# Substitutions in a nanobody against a DUF86 protein

The target is a bacterial DUF86 domain-containing protein.

Target sequence: MPRNEDAIRLRHMLEAARAARGYVGSKTREDFFKDNQCRDAVVRCIEVIGEAASRLSQECQTEFPQIPWKNIISMRNRLIHAYYDINIDTVWSTVTEDLPPLITELEKIL

Starting nanobody, numbered sequentially along its chain: QVQLQESGGGLVQAGGSLRLSCAASGSSFHLGNMGWYRQAPGKQREFVAISRQESQYLAGSVKGRFTISRDNAKNTVYLQMNSLEPEDTAVYYCNVSMWAVEYWGQGTQVTVSA

Here is the predicted structure of the unmutated complex.
């Protein structure tokens, strides 16, 4: 059962994940590759997810070990450091493959 | 940390079948993708199949002959290989990918004799 501050951060993660999925919509990988505005919005959402995750209590992370907290947080760090050289396929893979299971797990918690 | 253990490899005659298993252990969860790659002697490692939460993809060379499945309760992915051909001979590696972090098994040998 998440504490109040942790519940707020978990909700921010869920909202950002849903937003990123919505921005992609039904786009193909090729469409996504050509749409700089959508990519920037998705990257921002992934950064929000990682920042919120980094601020969760250790107790919360331990309570929900099914979520790969370290990987999520490290993704944010990669995006920040890759300012001029963001790997578009990595962003595409994250939004299409990693966000849906995260959303499912967060919905179970909240 | 995720640890992957493949099993089910072996020697089989052409036309035969094998089922590979890969069990994930540690603090891992299948919020991401589990799949199989293979590497034949002298060749680059190549994609075989991947199981995602809502979808599956197989390489064209194995489509129709191989099936991938997963058991989330056991953190295990399976590769059912039917109608095996000598060209399928390779070391088969389990792969799990979560948020751009990849985990690999040590591989299991599959040998298909003519």
């Amino acid at each position: 059962m998440p504490r109040n501050e942790d519940a707020i951060r978990l909700r921010h993660m869920l909202e950002a994940a849903r937003a990123a999925r919505g921005y992609v919509g039904s786009k193909t990988r090729e469409d996504f590759f050509k749409d700089n505005q959508c990519r920037d919005a998705v990257v921002r959402c992934i950064e929000v997810i990682g920042e919120a995750a980094s601020r969760l209590s250790q107790e919360c992370q331990t309570e929900f070990p099914q979520i790969p907290w370290k990987n999520i947080i490290s993704m944010r760090n990669r995006l920040i450091h890759a300012y001029y050289d963001i790997n578009i396929d990595t962003v595409w893979s994250t939004v299409t493959e990693d966000l849906p299971p995260l959303i499912t797990e967060l919905e179970k918690i909240l | 940390q995720v640890q992957l253990q493949e099993s089910g490899g072996g020697l089989v005659q052409a036309g035969g079948s094998l089922r590979l298993s890969c069990a994930a252990s540690g603090s891992s969860f299948h919020l991401g993708n589990m799949g199989w790659y293979r590497q034949a002697p002298g060749k680059q490692r190549e994609f075989v199949a991947i199981s995602r939460q809502e979808s599956q993809y197989l390489a064209g060379s194995v489509k129709g002959r191989f099936t991938i499945s997963r058991d989330n309760a056991k953190n295990t992915v399976y590769l059912q290989m039917n109608s095996l051909e000598p060209e399928d001979t390779a070391v088969y590696y389990c792969n799990v990918s979560m948020w751009a972090v990849e985990y690999w098994g040590q591989g299991t040998q599959v040998t298909v004799s003519a």

Every structure and binding effect here is predicted by computer, and none is measured in a laboratory.

## Phenylalanine 29 to tyrosine, valine 101 to isoleucine, tyrosine 103 to arginine

The binder's Val101 rests against target Asn71, Tyr103 hydrogen-bonds to it, and Phe29 has no steady partner. Can this triple mutant out-bind the starting design?

No, it is predicted to fall short. No reliable pose emerges, so contacts cannot explain the loss.

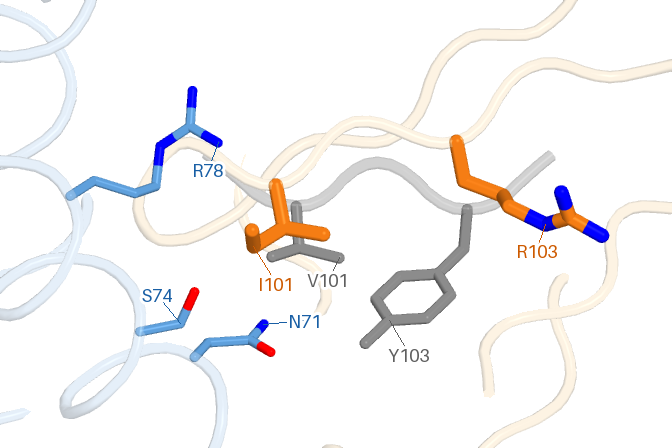
Valine 101 to isoleucine and tyrosine 103 to arginine near target Asn71, Ser74 and Arg78, with old side chains gray, new ones orange and target residues blue. Here and below, any dashes link polar atoms that lie close in one sampled model; the text counts only contacts that most of the models share.

## Arginine 52 to serine, tryptophan 99 to tyrosine, valine 101 to isoleucine

Binder Arg52 forms a salt bridge with target Glu97. In CDR3, Val101 touches target Asn71, while Trp99 sits in a largely hydrophobic patch including target Ile72, Met75 and Leu102. Should this combination be avoided?

Yes, predicted binding drops. The pose is uncertain, though losing a charge pair or shrinking the ring could contribute.

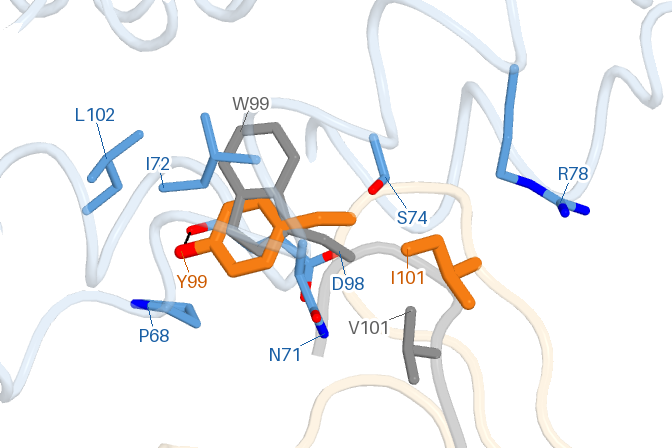
Tryptophan 99 to tyrosine and valine 101 to isoleucine near target Asn71, Ile72 and Leu102.

## Leucine 31 to tyrosine, alanine 100 to proline, tyrosine 103 to aspartate

Binder Leu31 lies against target Pro68, Pro101 and their neighbors, Ala100 grazes the target, and Tyr103 bonds to target Asn71. Does this mutant enhance binding?

No, it sharply reduces modelled binding. No dependable pose results; proline may distort CDR3, but its effect is not isolated.

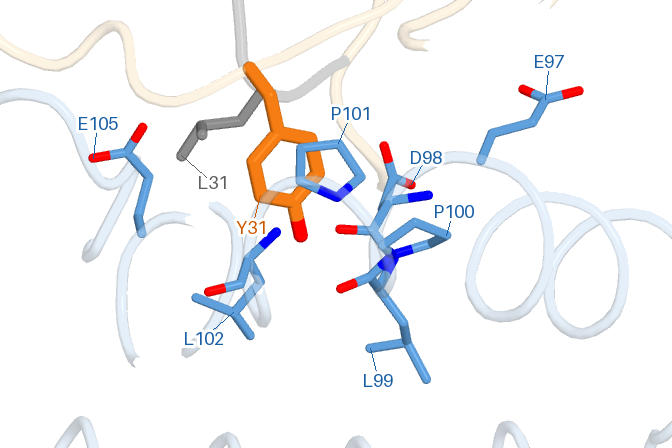
Leucine 31 to tyrosine, laid onto the earlier pose, near target Pro101 and Glu105.

## Phenylalanine 29 to serine, tryptophan 99 to phenylalanine

Binder Phe29 lacks a steady contact, whereas Trp99 covers the hydrophobic patch. What happens when both shrink?

Predicted binding probably stays level, so the start remains the working design. Phe99 keeps most of the patch and the backbone hydrogen bond to target Asp98, suggesting that a smaller ring suffices.

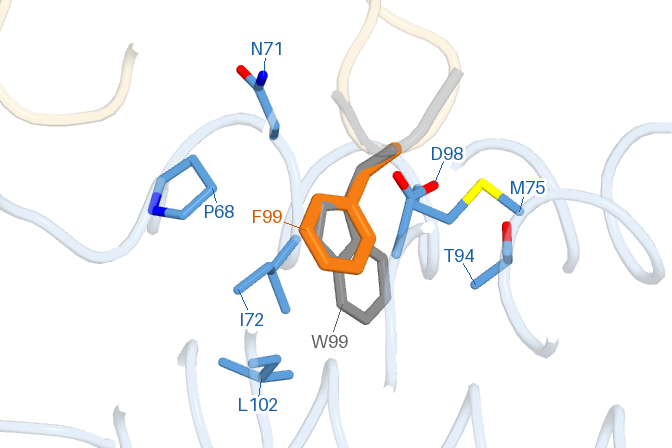
Tryptophan 99 to phenylalanine among target Pro68, Ile72, Met75 and Leu102.

## Asparagine 33 to aspartate

Binder Asn33, in CDR1, hydrogen-bonds to target Glu97. What is the outcome of making it an acid?

A predicted reduction, with no trustworthy pose. Aspartate lacks the amide's hydrogen-bond donor and probably repels the glutamate.

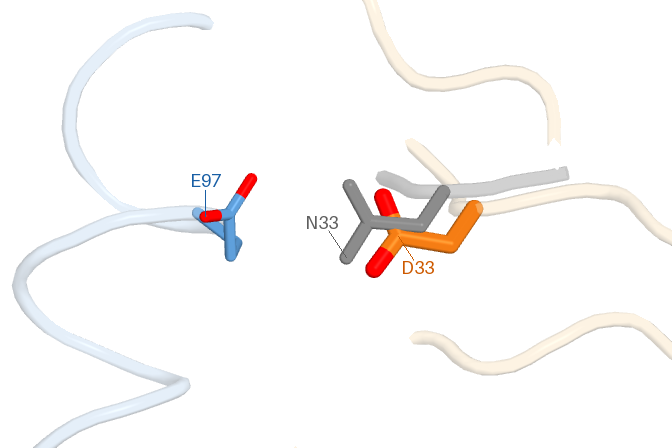
Asparagine 33 to aspartate beside target Glu97.

## Glutamate 54 to threonine

Binder Glu54, in CDR2, makes no lasting contact. Would threonine tighten or loosen the modelled grip?

Neither, likely. Thr54 finds no partner either, and although binder Leu31 sheds several contacts, the mutant ties and is set aside.

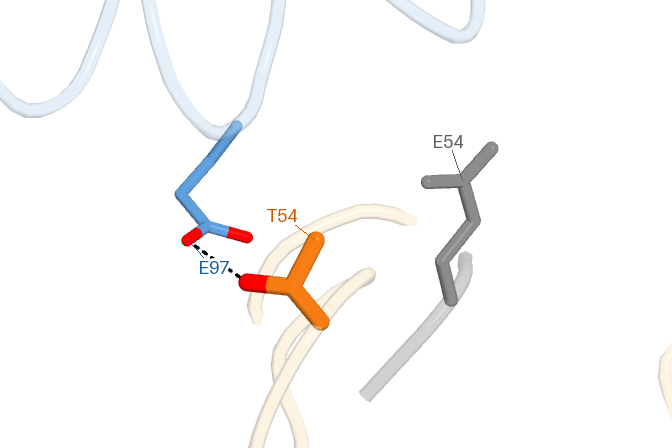
Glutamate 54 to threonine, shown with target Glu97.

## Phenylalanine 29 to tyrosine, leucine 31 to arginine, tyrosine 103 to phenylalanine

Binder Phe29 is still unengaged, Leu31 touches the two target prolines, and Tyr103 bonds to target Asn71. Can this mutant beat the working design?

No, it is predicted to fall far short, and its placement is unresolved. A charge against nonpolar rings or the missing hydroxyl at 103 might be responsible.

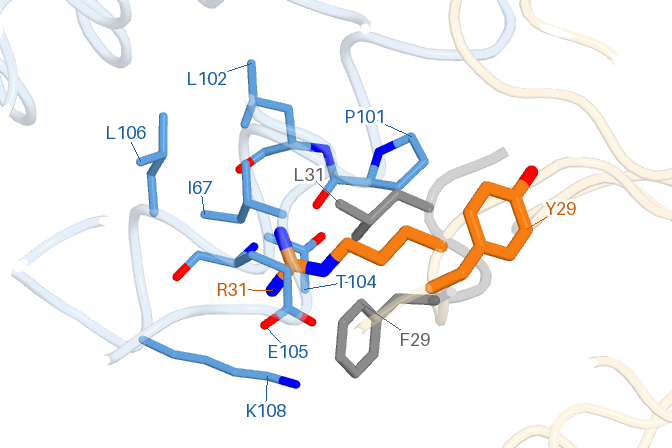
Leucine 31 to arginine and phenylalanine 29 to tyrosine, laid onto the earlier pose, near target Pro101, Leu102 and Glu105.

## Phenylalanine 29 to serine, tryptophan 99 to tyrosine

The binder again gives up its idle Phe29 and its patch-covering Trp99. Should this pair be avoided?

Yes, computed binding drops, leaving no convincing pose. The earlier Ser29 mutant with Phe99 ties and differs by just a hydroxyl, which suggests that the patch dislikes a polar ring tip.

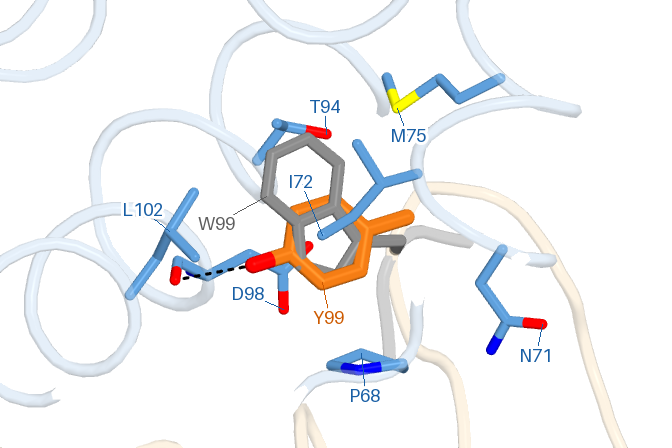
Tryptophan 99 to tyrosine among target Ile72, Met75 and Leu102.

## Glutamine 53 to arginine

Binder Gln53, in CDR2, leans on target Pro101. Does arginine enhance binding?

Yes, it enhances predicted binding, and this mutant becomes the working design. Arg53 lies along target Glu97 and Pro100, its backbone hydrogen-bonding to Glu97. Binder His30 gains target Pro101 and Asn33 bonds to target Ser93, while Leu31 loses contacts. A long, positive side chain plausibly suits this acidic spot.

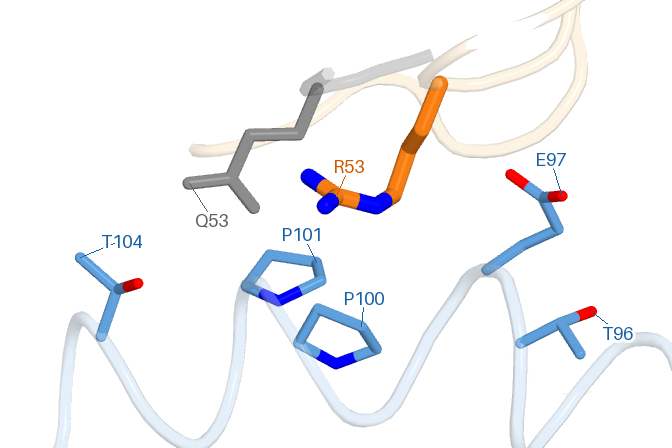
Glutamine 53 to arginine near target Glu97, Pro100 and Pro101.

## Alanine 100 to methionine

Binder Ala100 only brushes target Met75, Arg78, Thr90 and Asp98. What happens with a longer side chain?

Modelled binding probably deteriorates. Met100 reaches target Ile46, Met75 and Val91, but binder Met98 loses its backbone bond to target Asn71, and Arg53 leaves target Pro100. The bulk may displace more useful contacts than it adds.

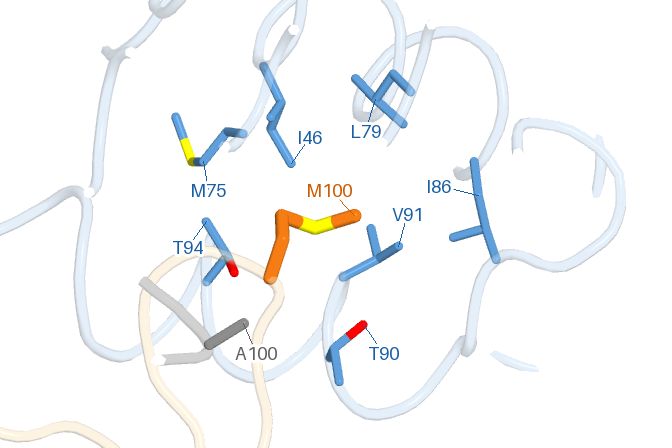
Alanine 100 to methionine near target Ile46, Met75 and Val91.

## Arginine 52 to histidine

Binder Arg52 now simply rests against target Glu97. What does histidine bring?

A reduction in predicted binding. His52 still touches Glu97, but the new contacts of binder His30 and Asn33 disappear. Shorter and mostly neutral, histidine probably complements the acid less well.

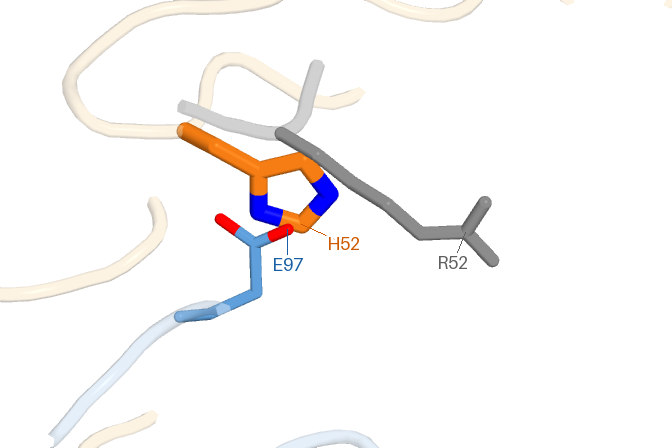
Arginine 52 to histidine beside target Glu97.

## Asparagine 33 to threonine, methionine 98 to leucine

Binder Asn33 bonds to target Ser93, and the Met98 backbone to target Asn71. Would these substitutions tighten or loosen the grip?

Likely neither, by prediction, so the working design stands. Thr33 loses the hydrogen bond, while Leu98 keeps its own and adds target Pro68; the effects may cancel.

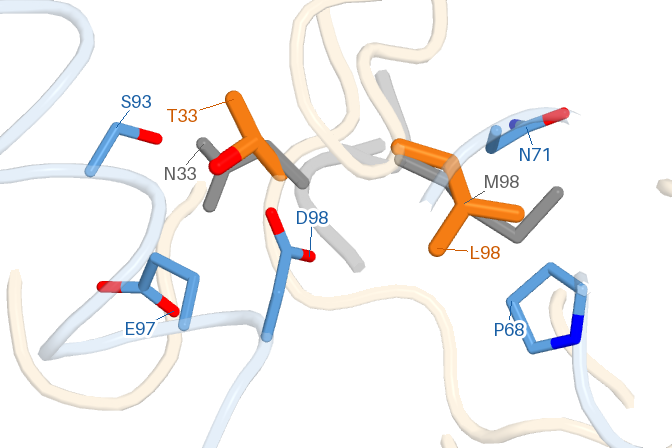
Methionine 98 to leucine and asparagine 33 to threonine near target Pro68, Asn71 and Ser93.

## Phenylalanine 29 to tyrosine, tryptophan 99 to phenylalanine

Binder Phe29 by now touches target Gln66 and Glu105, and Trp99 still occupies the patch. Can this mutant out-bind the working design?

Yes, it is predicted to, and both substitutions carry forward. Tyr29 settles on target Pro68, Pro101 and Leu102 and hydrogen-bonds to the target backbone at Asp98 and Leu102. Phe99 holds the patch, and Arg53 gains a salt bridge to target Glu97. The two rings may fit well together, though neither earns the credit alone.

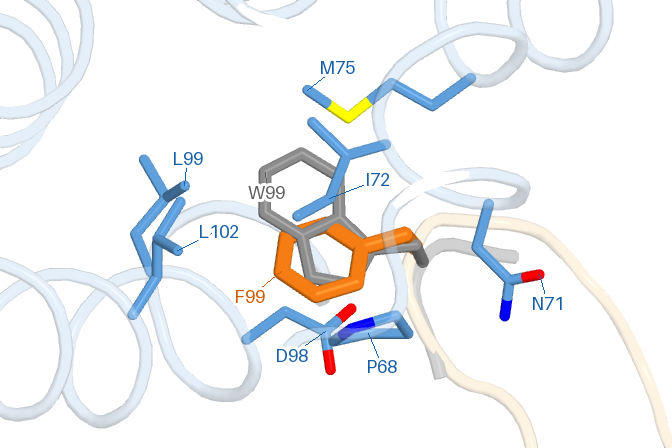
Tryptophan 99 to phenylalanine among target Pro68, Ile72, Met75 and Leu102.

## Tyrosine 29 to phenylalanine, methionine 98 to leucine, valine 101 to glutamate

Binder Tyr29 bonds to the target backbone, Met98 meets target Pro68 and Asn71, and Val101 touches target Asn71 and Arg78. Should this trio be avoided?

No, it boosts predicted binding and gives the new working design. Phe29 keeps the ring's packing without the hydrogen bonds, Leu98 presses against Pro68 and Asn71, and Glu101 forms a salt bridge with Arg78. That charge pair is an attractive explanation, but no mutant isolates it.

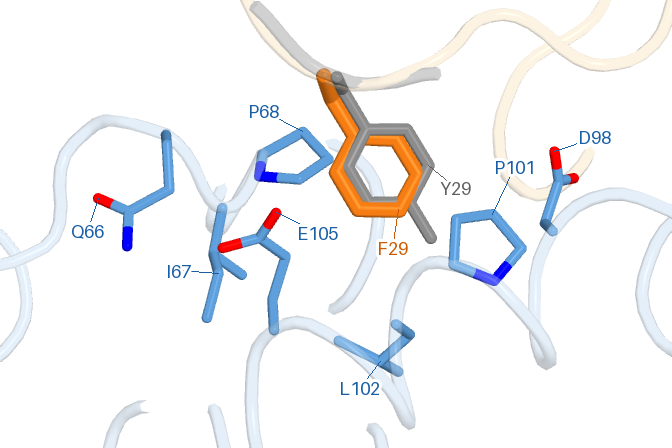
Tyrosine 29 to phenylalanine near target Pro68, Pro101, Leu102 and Glu105.

## Leucine 98 to lysine, phenylalanine 99 to methionine

Binder Leu98 covers target Pro68 and Asn71, next to Phe99 in the patch. Does replacing both enhance binding?

No, computed binding falls steeply. Lys98 loses Asn71, backbone bond included, and Met99 keeps most of the patch but loses Pro68. Flexible chains, one of them charged, probably fit this surface poorly.

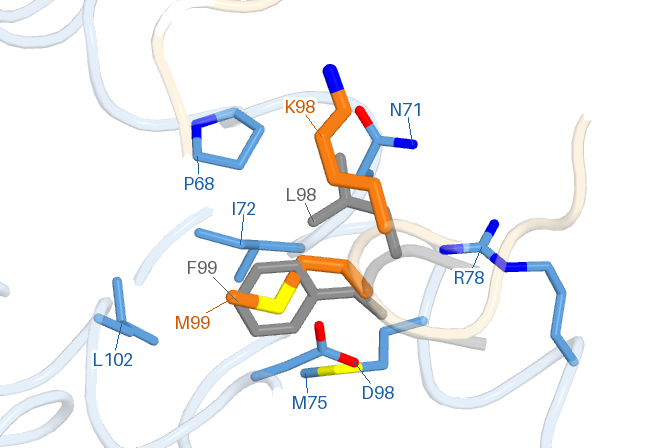
Phenylalanine 99 to methionine and leucine 98 to lysine near target Pro68, Asn71 and Met75.

## Serine 97 to glutamate

Binder Ser97 scarcely reaches target Ser93 and Asp98. What happens when glutamate takes its place?

Predicted binding probably stays level, and the substitution is not kept. The glutamate hydrogen-bonds to Ser93, perhaps only repaying the cost of shedding water.

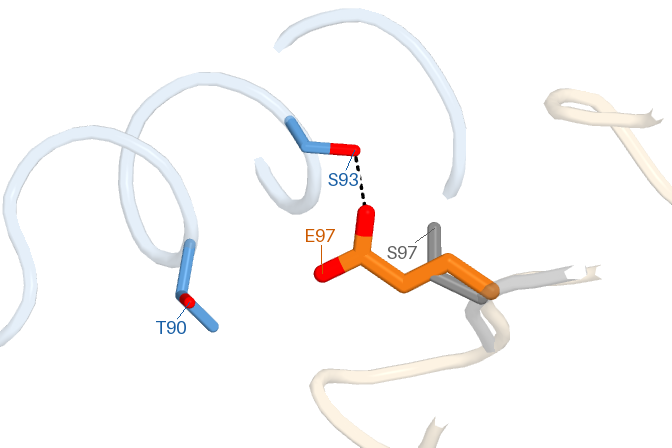
Serine 97 to glutamate near target Thr90 and Ser93.

## Leucine 98 to valine

Binder Leu98 sits against target Pro68 and Asn71. What is the outcome of shortening it?

A predicted reduction. Val98 retains Pro68 and the backbone bond but no longer packs against Asn71, and binder Asn33 loses its bond to target Ser93. Valine seems to lack the reach.

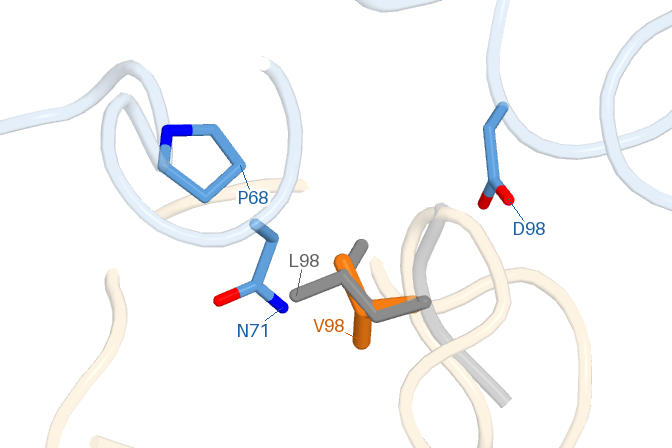
Leucine 98 to valine near target Pro68, Asn71 and Asp98.

## What this target wants

The best design carries glutamine 53 to arginine, methionine 98 to leucine, tryptophan 99 to phenylalanine and valine 101 to glutamate. Its predicted binding is far better than the start's, with moderate confidence in the interface.

Final sequence: QVQLQESGGGLVQAGGSLRLSCAASGSSFHLGNMGWYRQAPGKQREFVAISRRESQYLAGSVKGRFTISRDNAKNTVYLQMNSLEPEDTAVYYCNVSLFAEEYWGQGTQVTVSA

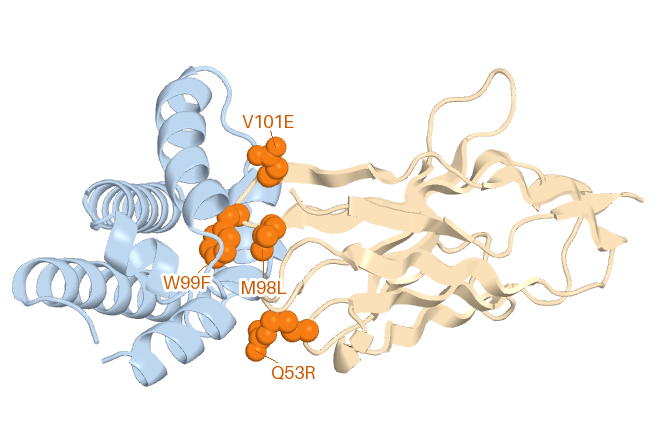
The final complex, with the target pale blue, the binder pale orange and side chains that differ from the start as orange spheres.

The predictions favor a nonpolar center: phenylalanine at binder position 99 against target Ile72, Met75 and Leu102, leucine at 98 over target Pro68 and Asn71, and an aromatic ring at 29 on target Pro68 and Pro101. Around it, they favor complementary polar groups: arginines at 52 and 53 by target Glu97, glutamate at 101 facing target Arg78, and binder Asn33 and Tyr103 bonding to target Ser93 and Asn71, respectively.

They disfavor aspartate at binder position 33, histidine at 52, valine at 98, tyrosine at 99 and methionine at 100. The largest predicted losses come from combined substitutions, those that replace Leu31 along with Tyr103, or Leu98 along with Phe99.